Side-chain replacements in a nanobody against a HEAT repeat protein

The target is a HEAT repeat domain-containing protein from a marine sediment metagenome, and the sequence used here may be just one domain of it.

Target sequence: MAENKDVEGLIGVLIHNKNKHIVKRAIFALGEIKDKKAVEPLIEVGLKSGLITIRSAAIRALGDIGSNEAVKPLTMLMNDEKEKLNVREEISEVLGKIASEEVVTSLIAALG

Starting nanobody (VHH) sequence: QVQLVESGGGLVQAGGSLRLSCAASRSDIDIRFMGWYRQAPGKQRELVADILRSGTTVYADSVKGRFTIARDNAKNTAYLQMNSLKPEDTAVYYCNARNYSGKEIDLWGQGTQVTVSS

Structure prediction before any mutation:
Amino acid sequence: MAENKDVEGLIGVLIHNKNKHIVKRAIFALGEIKDKKAVEPLIEVGLKSGLITIRSAAIRALGDIGSNEAVKPLTMLMNDEKEKLNVREEISEVLGKIASEEVVTSLIAALG
Amino acid sequence: QVQLVESGGGLVQAGGSLRLSCAASRSDIDIRFMGWYRQAPGKQRELVADILRSGTTVYADSVKGRFTIARDNAKNTAYLQMNSLKPEDTAVYYCNARNYSGKEIDLWGQGTQVTVSS
């Protein structure tokens, strides 16, 4: 296993590598590791990519990480008329995943 | 118009240290990436180090453990501490400041010569 220090290496690949297939694999790996350090690069590079396959990978990775920091950027992209329908549907699913965790957390806090 | 103001660099013996700095001429703009690239004669420009606004860093393998990048977000200024310098580090070092896609902001410094003598 490449260990936790590989997160920074994978972020470097996401930001600097020109091969879309290598970038996509890095995005999937970042989603599996679930380190919050990847959230900013995924939003600012992955979600803003001109390539639909990279945007879709980033959406899934952000959902796997589950950070609330992704909610606003994902919502903005879901409401973007220029975005493909299947990508917007993916965003809806991911937002639902993140929202379910938030509801549970809020309910626990309210009972305390 | 936004410019990068670079400082530091020069001639140093192997094993020595140098500190580069790079300040955007405006502090009121949002710069997501700041970092350095270097170019030796006859070679392609290569990444040295990047730092994101969150503090996340990326280093080239050849400089890990010897170079440290940091930034002051309030001043839009980045710093590169270069320790244990080697002749192989000799190059022109270019500061870069950009947003992630490079579409709104993609600024390059004029370059700073770093020469490491044996």

The site lies on helices, where the target's nonpolar I11, I15, P41 and V45 sit among H16, the acidic E8, E40 and E44, and the basic K37 and K48. Numbering runs sequentially along each chain and follows no antibody scheme. All structures and effects on binding are presumably reasonable estimates from structure prediction, and none has been measured.

At the start, the binder's R32 forms a salt bridge with the target's E40, and its F33 lies against I15 and V45. Framework L47 and CDR2 D50 meet the target's H16, other CDR2 residues reach G12, E40 and P41, and CDR3 Y100 covers E44 and V45. Each variant is built on and compared with the template, meaning the best design so far. Replacements are always in the binder, and the residues they contact are the target's.

The first variant is S54F/T56S/V58P/Y100I. In the template, S54 hydrogen bonds to E40, T56 grazes I11 and K37, V58 rests on G12, and Y100 lies over E44 and V45. The combination is expected to reduce affinity sharply. It yields no reliable binding pose, so new contacts cannot be read. Losing the serine hydroxyl or constraining the backbone with proline could each contribute.

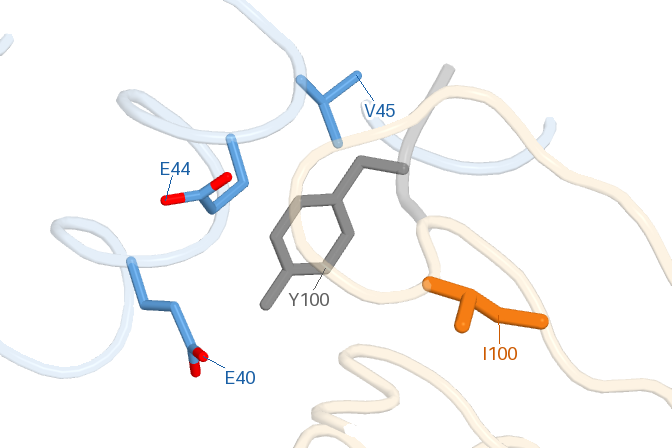
Y100I overlaid on the template's pose near E40, E44 and V45, with the old side chain gray, the new one orange and target residues blue, as in all close-ups. In every panel, a dashed line is a polar contact in that particular model; a bond that most other predictions lack is treated as absent in the text.

L52F/Y100F enlarges the leucine that touches E40 and P41 and removes the hydroxyl from the tyrosine over E44 and V45. This pair is expected to hurt binding. The model cannot place the nanobody with confidence, leaving it unclear which replacement is responsible.

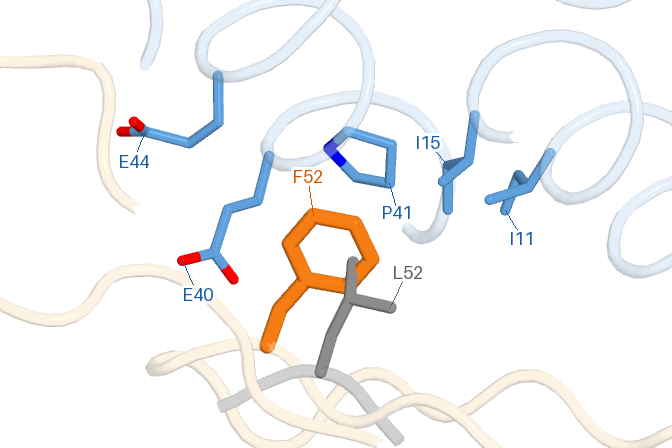
L52F with the target's I11, I15, E40, P41 and E44.

In S54L/T56S/N99E/S101Y, the first two replacements affect the serine bonded to E40 and the threonine near I11 and K37, while N99 and S101 have no lasting target contact. A large reduction in affinity is expected. No dependable pose emerges. Leucine cannot supply a side-chain hydrogen bond and the added glutamate may suit an acidic site poorly, but neither is tested alone.

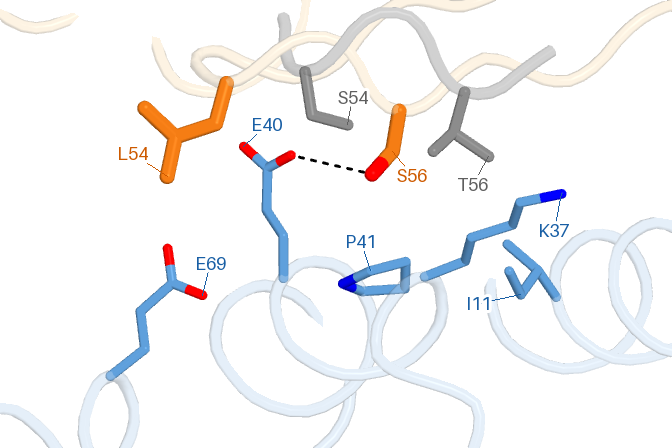
T56S and S54L with the target's I11, K37, E40 and P41.

F33Y/L52E/S54D/R98Y changes F33 against I15 and V45, L52 against E40 and P41, S54 at E40, and R98, which only brushes I15 and H16. The variant is expected to hurt binding greatly. Its placement is uncertain, though repulsion is a plausible cause, since it introduces carboxylates at positions that face E40.

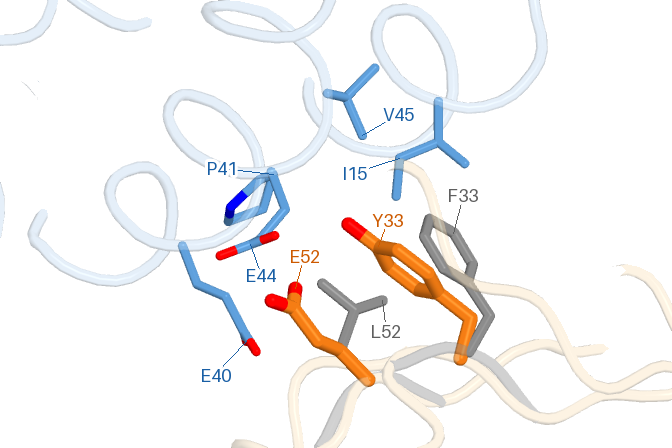
F33Y and L52E overlaid on the template's pose, with the target's I15, E40, P41, E44 and V45.

D50P/S54Y/T57I/Y100M replaces the hydrogen-bond partners of H16 and E40, a threonine lightly touching E8, and the ring over E44 and V45. Affinity is expected to fall steeply. There is no trustworthy complex to inspect. Proline may distort the strand leading into CDR2, although the other replacements could matter as much.

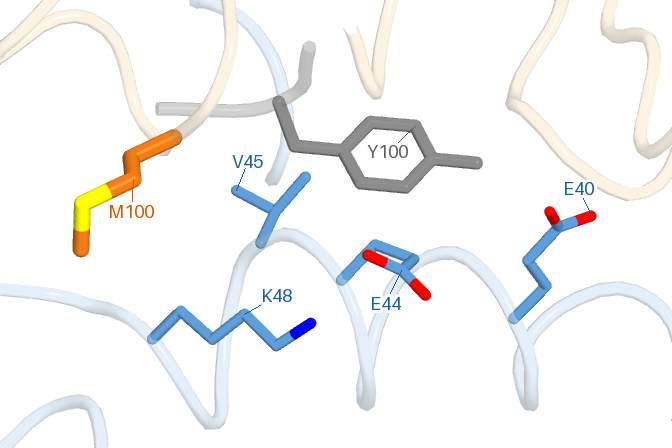
Y100M with the target's E40, E44, V45 and K48.

F33M/T56A/R98T/Y100H alters both aromatic residues that meet V45, along with T56 near I11 and K37 and R98 near I15 and H16. These replacements are expected to reduce affinity substantially. Without a settled pose, poorer coverage of the nonpolar I15 and V45 is only a possible explanation.

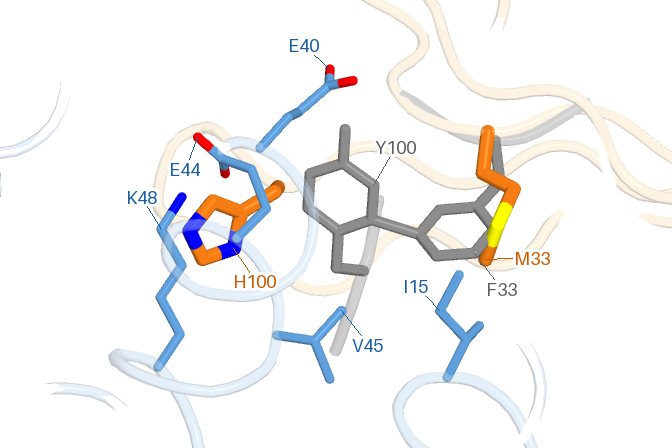
Y100H and F33M overlaid on the template's pose, with the target's I15, E44, V45 and K48.

L52F/S101A combines a ring in place of the leucine at E40 and P41 with a small change at a serine that makes no steady contact. It is expected to hurt binding, and the pose is again unresolved. Both variants containing F52 have now fallen behind, which suggests that the ring is hard to accommodate among these particular neighbors.

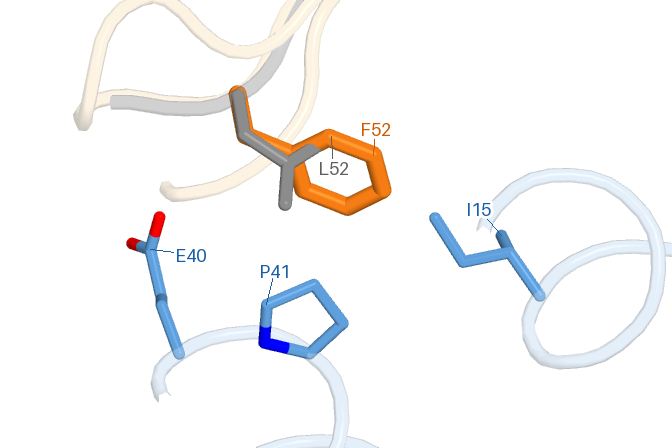
L52F overlaid on the template's pose, with the target's I15, E40 and P41.

R53I on its own removes an arginine that makes only glancing contact with E40. The replacement is expected to reduce affinity. No confident placement results, and so slight a contact does little to explain the loss. This template may depend on having some positive charge in the loop near E40.

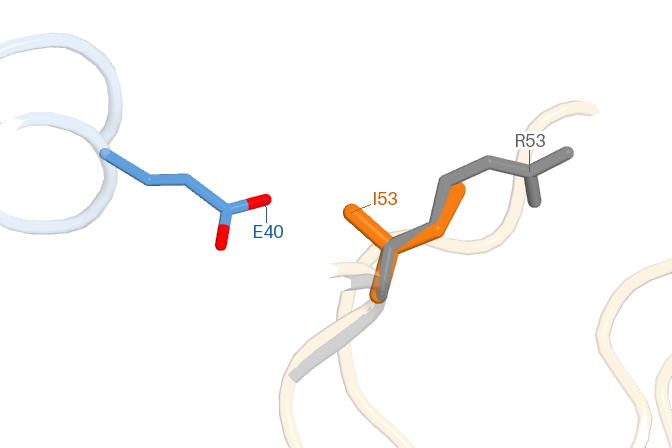
R53I overlaid on the template's pose beside the target's E40.

S54R/S101A replaces the serine that bonds to E40 through both backbone and side chain, together with the noncontacting S101. The pair is expected to enhance affinity and becomes the template. R54 keeps the backbone hydrogen bond and lies along E40, while A101 touches K48. The binder's R53 gains a backbone hydrogen bond to E40, and T56 now hydrogen bonds to E40 and rests on P41. Arginine plausibly helps seat CDR2 around this glutamate, but its share cannot be separated from the alanine's.

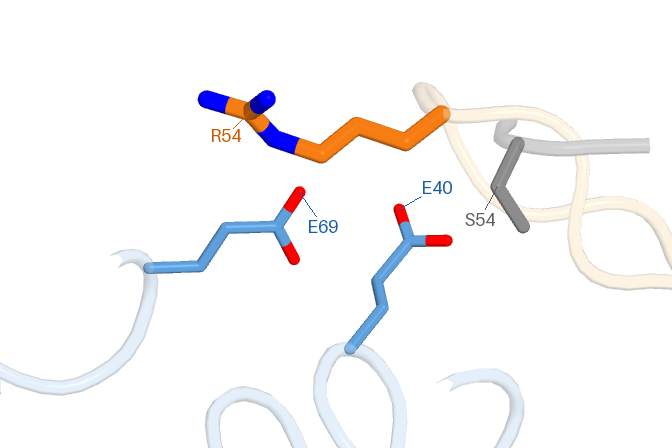
S54R with the target's E40 and E69.

D50G/R54Y/V58L/Y100F changes D50, bonded to H16; R54, alongside E40; V58, on G12; and Y100, which now just reaches E44. The set is expected to hurt binding. Y54 retains the backbone bond to E40 and extends to E44, L58 meets E8 and I11, and F100 meets I15 and V45. However, G50 makes no steady contact, the binder's L47 leaves H16, and its F33 leaves E44 and V45. These losses, with that of the arginine's charge, may outweigh the new contacts.

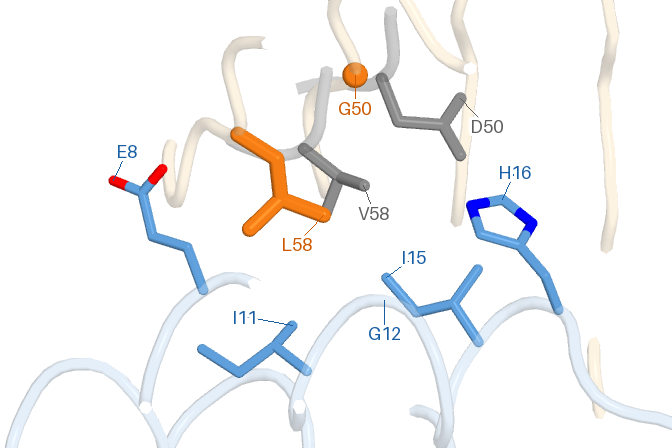
V58L and D50G with the target's E8, I11, G12, I15 and H16.

T56S removes just a methyl group from a threonine that now hydrogen bonds to E40 and nestles against I11 and P41. Binding is expected to be hurt severely, and the model finds no convincing pose. Since serine keeps the hydroxyl, the methyl probably matters, either by filling space near P41 or by orienting the hydroxyl toward E40.

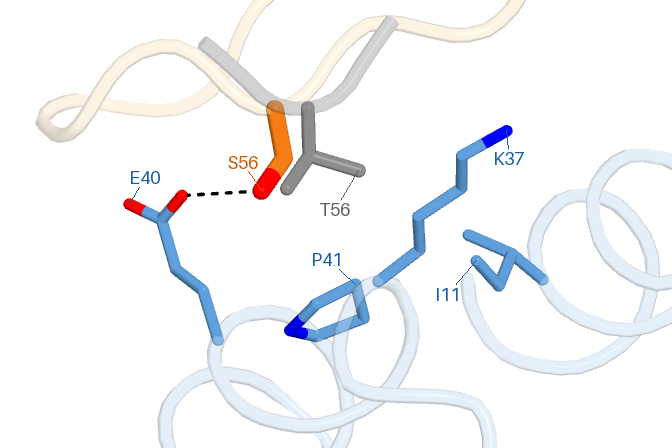
T56S with the target's I11, K37, E40 and P41.

F33I/L52F/A101S/G102D changes F33 against I15, E44 and V45, L52 against E40 and P41, A101 at K48, and the noncontacting G102. This combination is expected to help binding and is carried forward. F52 spans I15, E40, P41, E44 and V45, whereas I33 only skims V45. The restored S101 still meets K48, and D102 has no steady partner. The binder's Y37 also reaches H16, and its V58 reaches E8 and I11. The ring at 52 seems to take over surface vacated by F33. That extra room, or the presence of R54, could explain why L52F fares differently here.

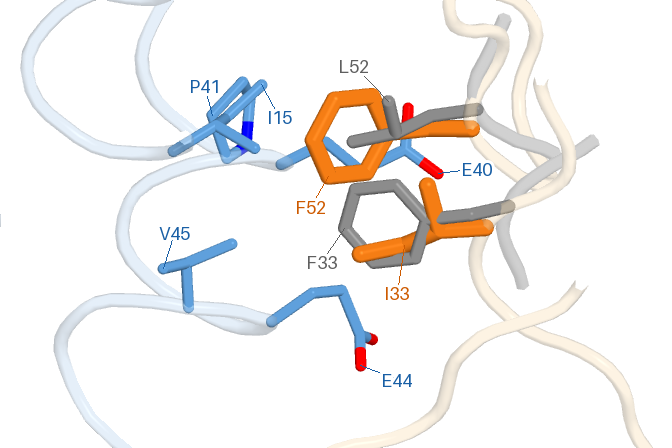
L52F and F33I with the target's I15, E40, P41, E44 and V45.

T56G strips away the side chain that bonds to E40 and leans on P41. A large loss of affinity is expected, with no well-defined complex. Taken with T56S, this suggests that the position needs threonine's branched shape, and glycine may loosen the loop as well.

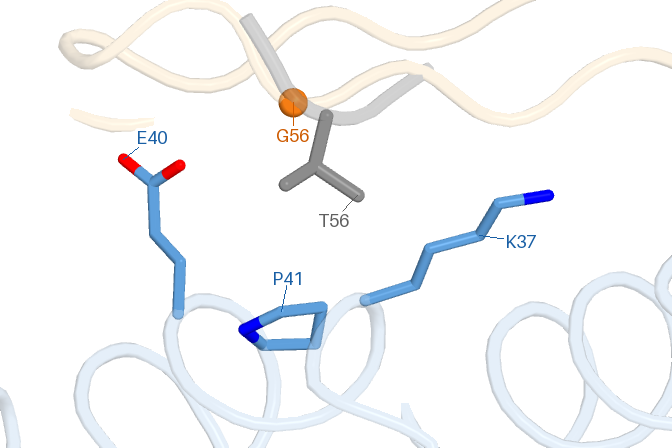
T56G with the target's K37, E40 and P41.

I33A/R54L/Y59W/D102P replaces I33, at the edge of V45; R54, which contacts E40 and in this template forms a salt bridge with E69; Y59, whose backbone bonds to E8; and the noncontacting D102. It is expected to hurt binding badly. The pose is too uncertain to interpret, but removing a positive charge between acidic target residues is one plausible cost.

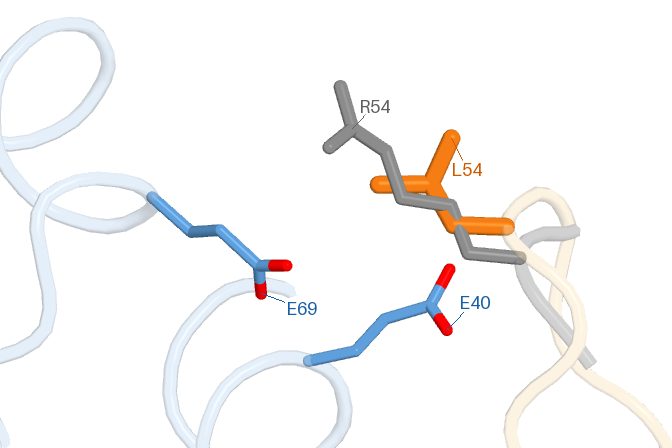
R54L with the target's E40 and E69.

F52L returns the ring spanning I15, E40, P41, E44 and V45 to the original leucine. The reversal is expected to reduce affinity. L52 keeps E40, P41 and E44 but no longer reaches I15 or V45, and extra contact between the binder's T56 and E40 does not compensate. This single replacement shows that phenylalanine is favored in the current template, probably because it covers nonpolar surface that leucine cannot reach.

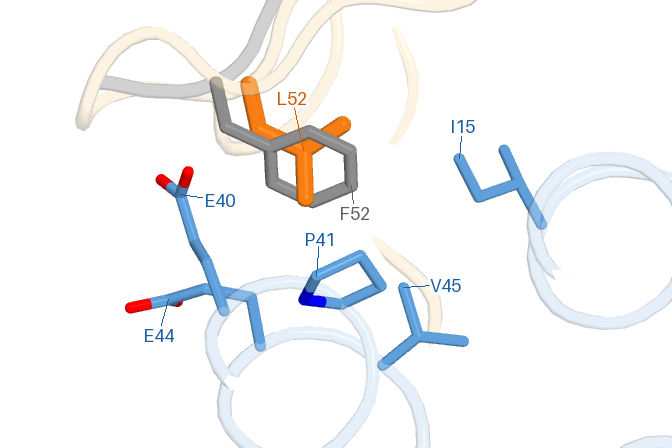
F52L with the target's I15, E40, P41, E44 and V45.

D50N/T57Y neutralizes the aspartate bonded to H16 and enlarges the threonine that brushes E8. Affinity is expected to stay about the same, so the template is kept. N50 lies against I15 in place of bonding to H16, Y57 only grazes E8 and K37, and the binder's T56 gains a backbone bond to E40. The D50 hydrogen bond may be dispensable here, or its loss may be offset.

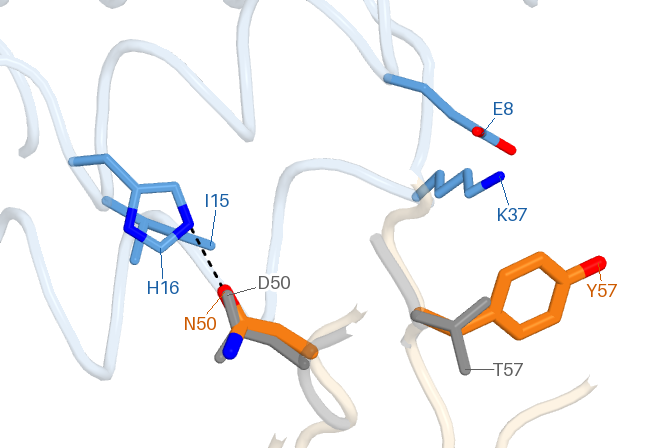
D50N and T57Y with the target's E8, I15, H16 and K37.

Y100F alone removes the hydroxyl from the ring that now touches V45 and K48. It is expected to enhance affinity and joins the template. F100 keeps V45 and trades K48 for I15, suggesting that the less polar ring settles more readily onto the nonpolar patch. The earlier variants containing Y100F carried other replacements and still had F33, either of which could have masked a benefit.

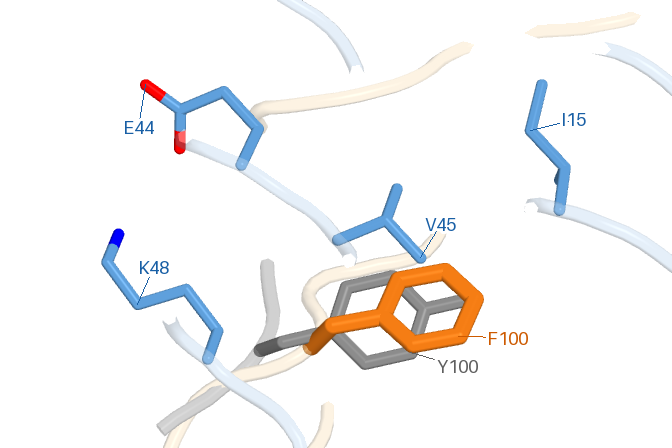
Y100F with the target's I15, E44, V45 and K48.

R53I/I105L replaces an arginine that bonds to E40 through its backbone and a CDR3 isoleucine with no steady contact. Together they are expected to help binding, and both are kept. I53 preserves the backbone bond, and L105 remains off the target. The binder's T56 presses against E40 and its T57 gains a backbone bond to K37, while L47 loses H16 and Y59 loses its bond to E8. With R54 now supplying positive charge, R53 may be expendable in a way it was not at the start. The contacts do not reveal which replacement brings the gain.

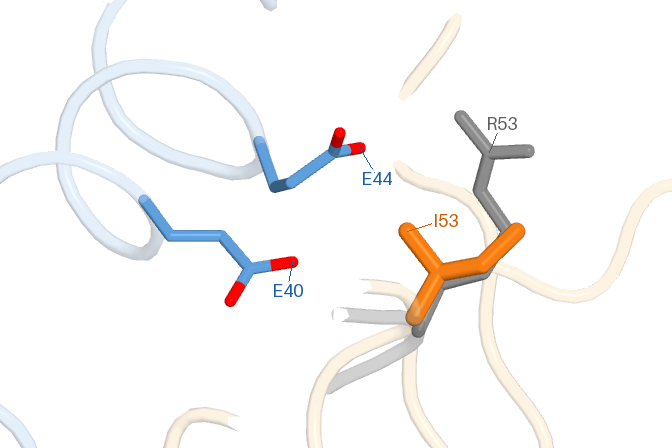
R53I with the target's E40 and E44.

This last variant is the best design overall. It carries F33I/L52F/R53I/S54R/Y100F/G102D/I105L, has a confidently modelled interface, and is expected to have much higher affinity than the starting nanobody.

Final sequence: QVQLVESGGGLVQAGGSLRLSCAASRSDIDIRIMGWYRQAPGKQRELVADIFIRGTTVYADSVKGRFTIARDNAKNTAYLQMNSLKPEDTAVYYCNARNFSDKELDLWGQGTQVTVSS

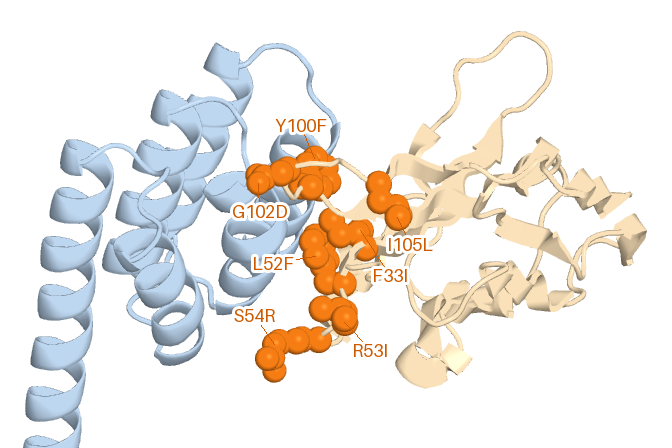
The whole final complex, with the target pale blue, the binder pale orange and side chains that differ from the start as orange spheres.

The predictions favor a binder whose CDR2 wraps around the target's E40, with backbone hydrogen bonds from positions 53, 54 and 56. Threonine at 56 is the clearest preference, offering a hydroxyl to E40 and a compact nonpolar surface to P41. Arginine at 54 suits the acidic surroundings, although it is never tested alone, and isoleucine can serve at 53 in a design that has it.

The target's I15, P41 and V45 favor nonpolar rings, supplied by the binder's F52 and F100 in a background with the smaller I33. Around this core, the binder's Y37 and D50 hydrogen bond to H16, its R98 bonds to the backbone of I15, and its T57 backbone bonds to K37. Its V58 meets E8 and I11, while its K64 and R32 form salt bridges with E8 and E44 respectively, though R32 also sits near the like-charged K48. Most of these outer contacts are not individually tested.

The predictions argue most directly against shrinking T56, and against leucine at 52 or tyrosine at 100 in the later templates. More tentatively, they disfavor acidic side chains facing E40, a CDR2 loop left without positive charge there, and phenylalanine at both 33 and 52. L52F, R53I and Y100F each appear in both less and more favorable variants, so a replacement at this site is best judged together with its neighbors.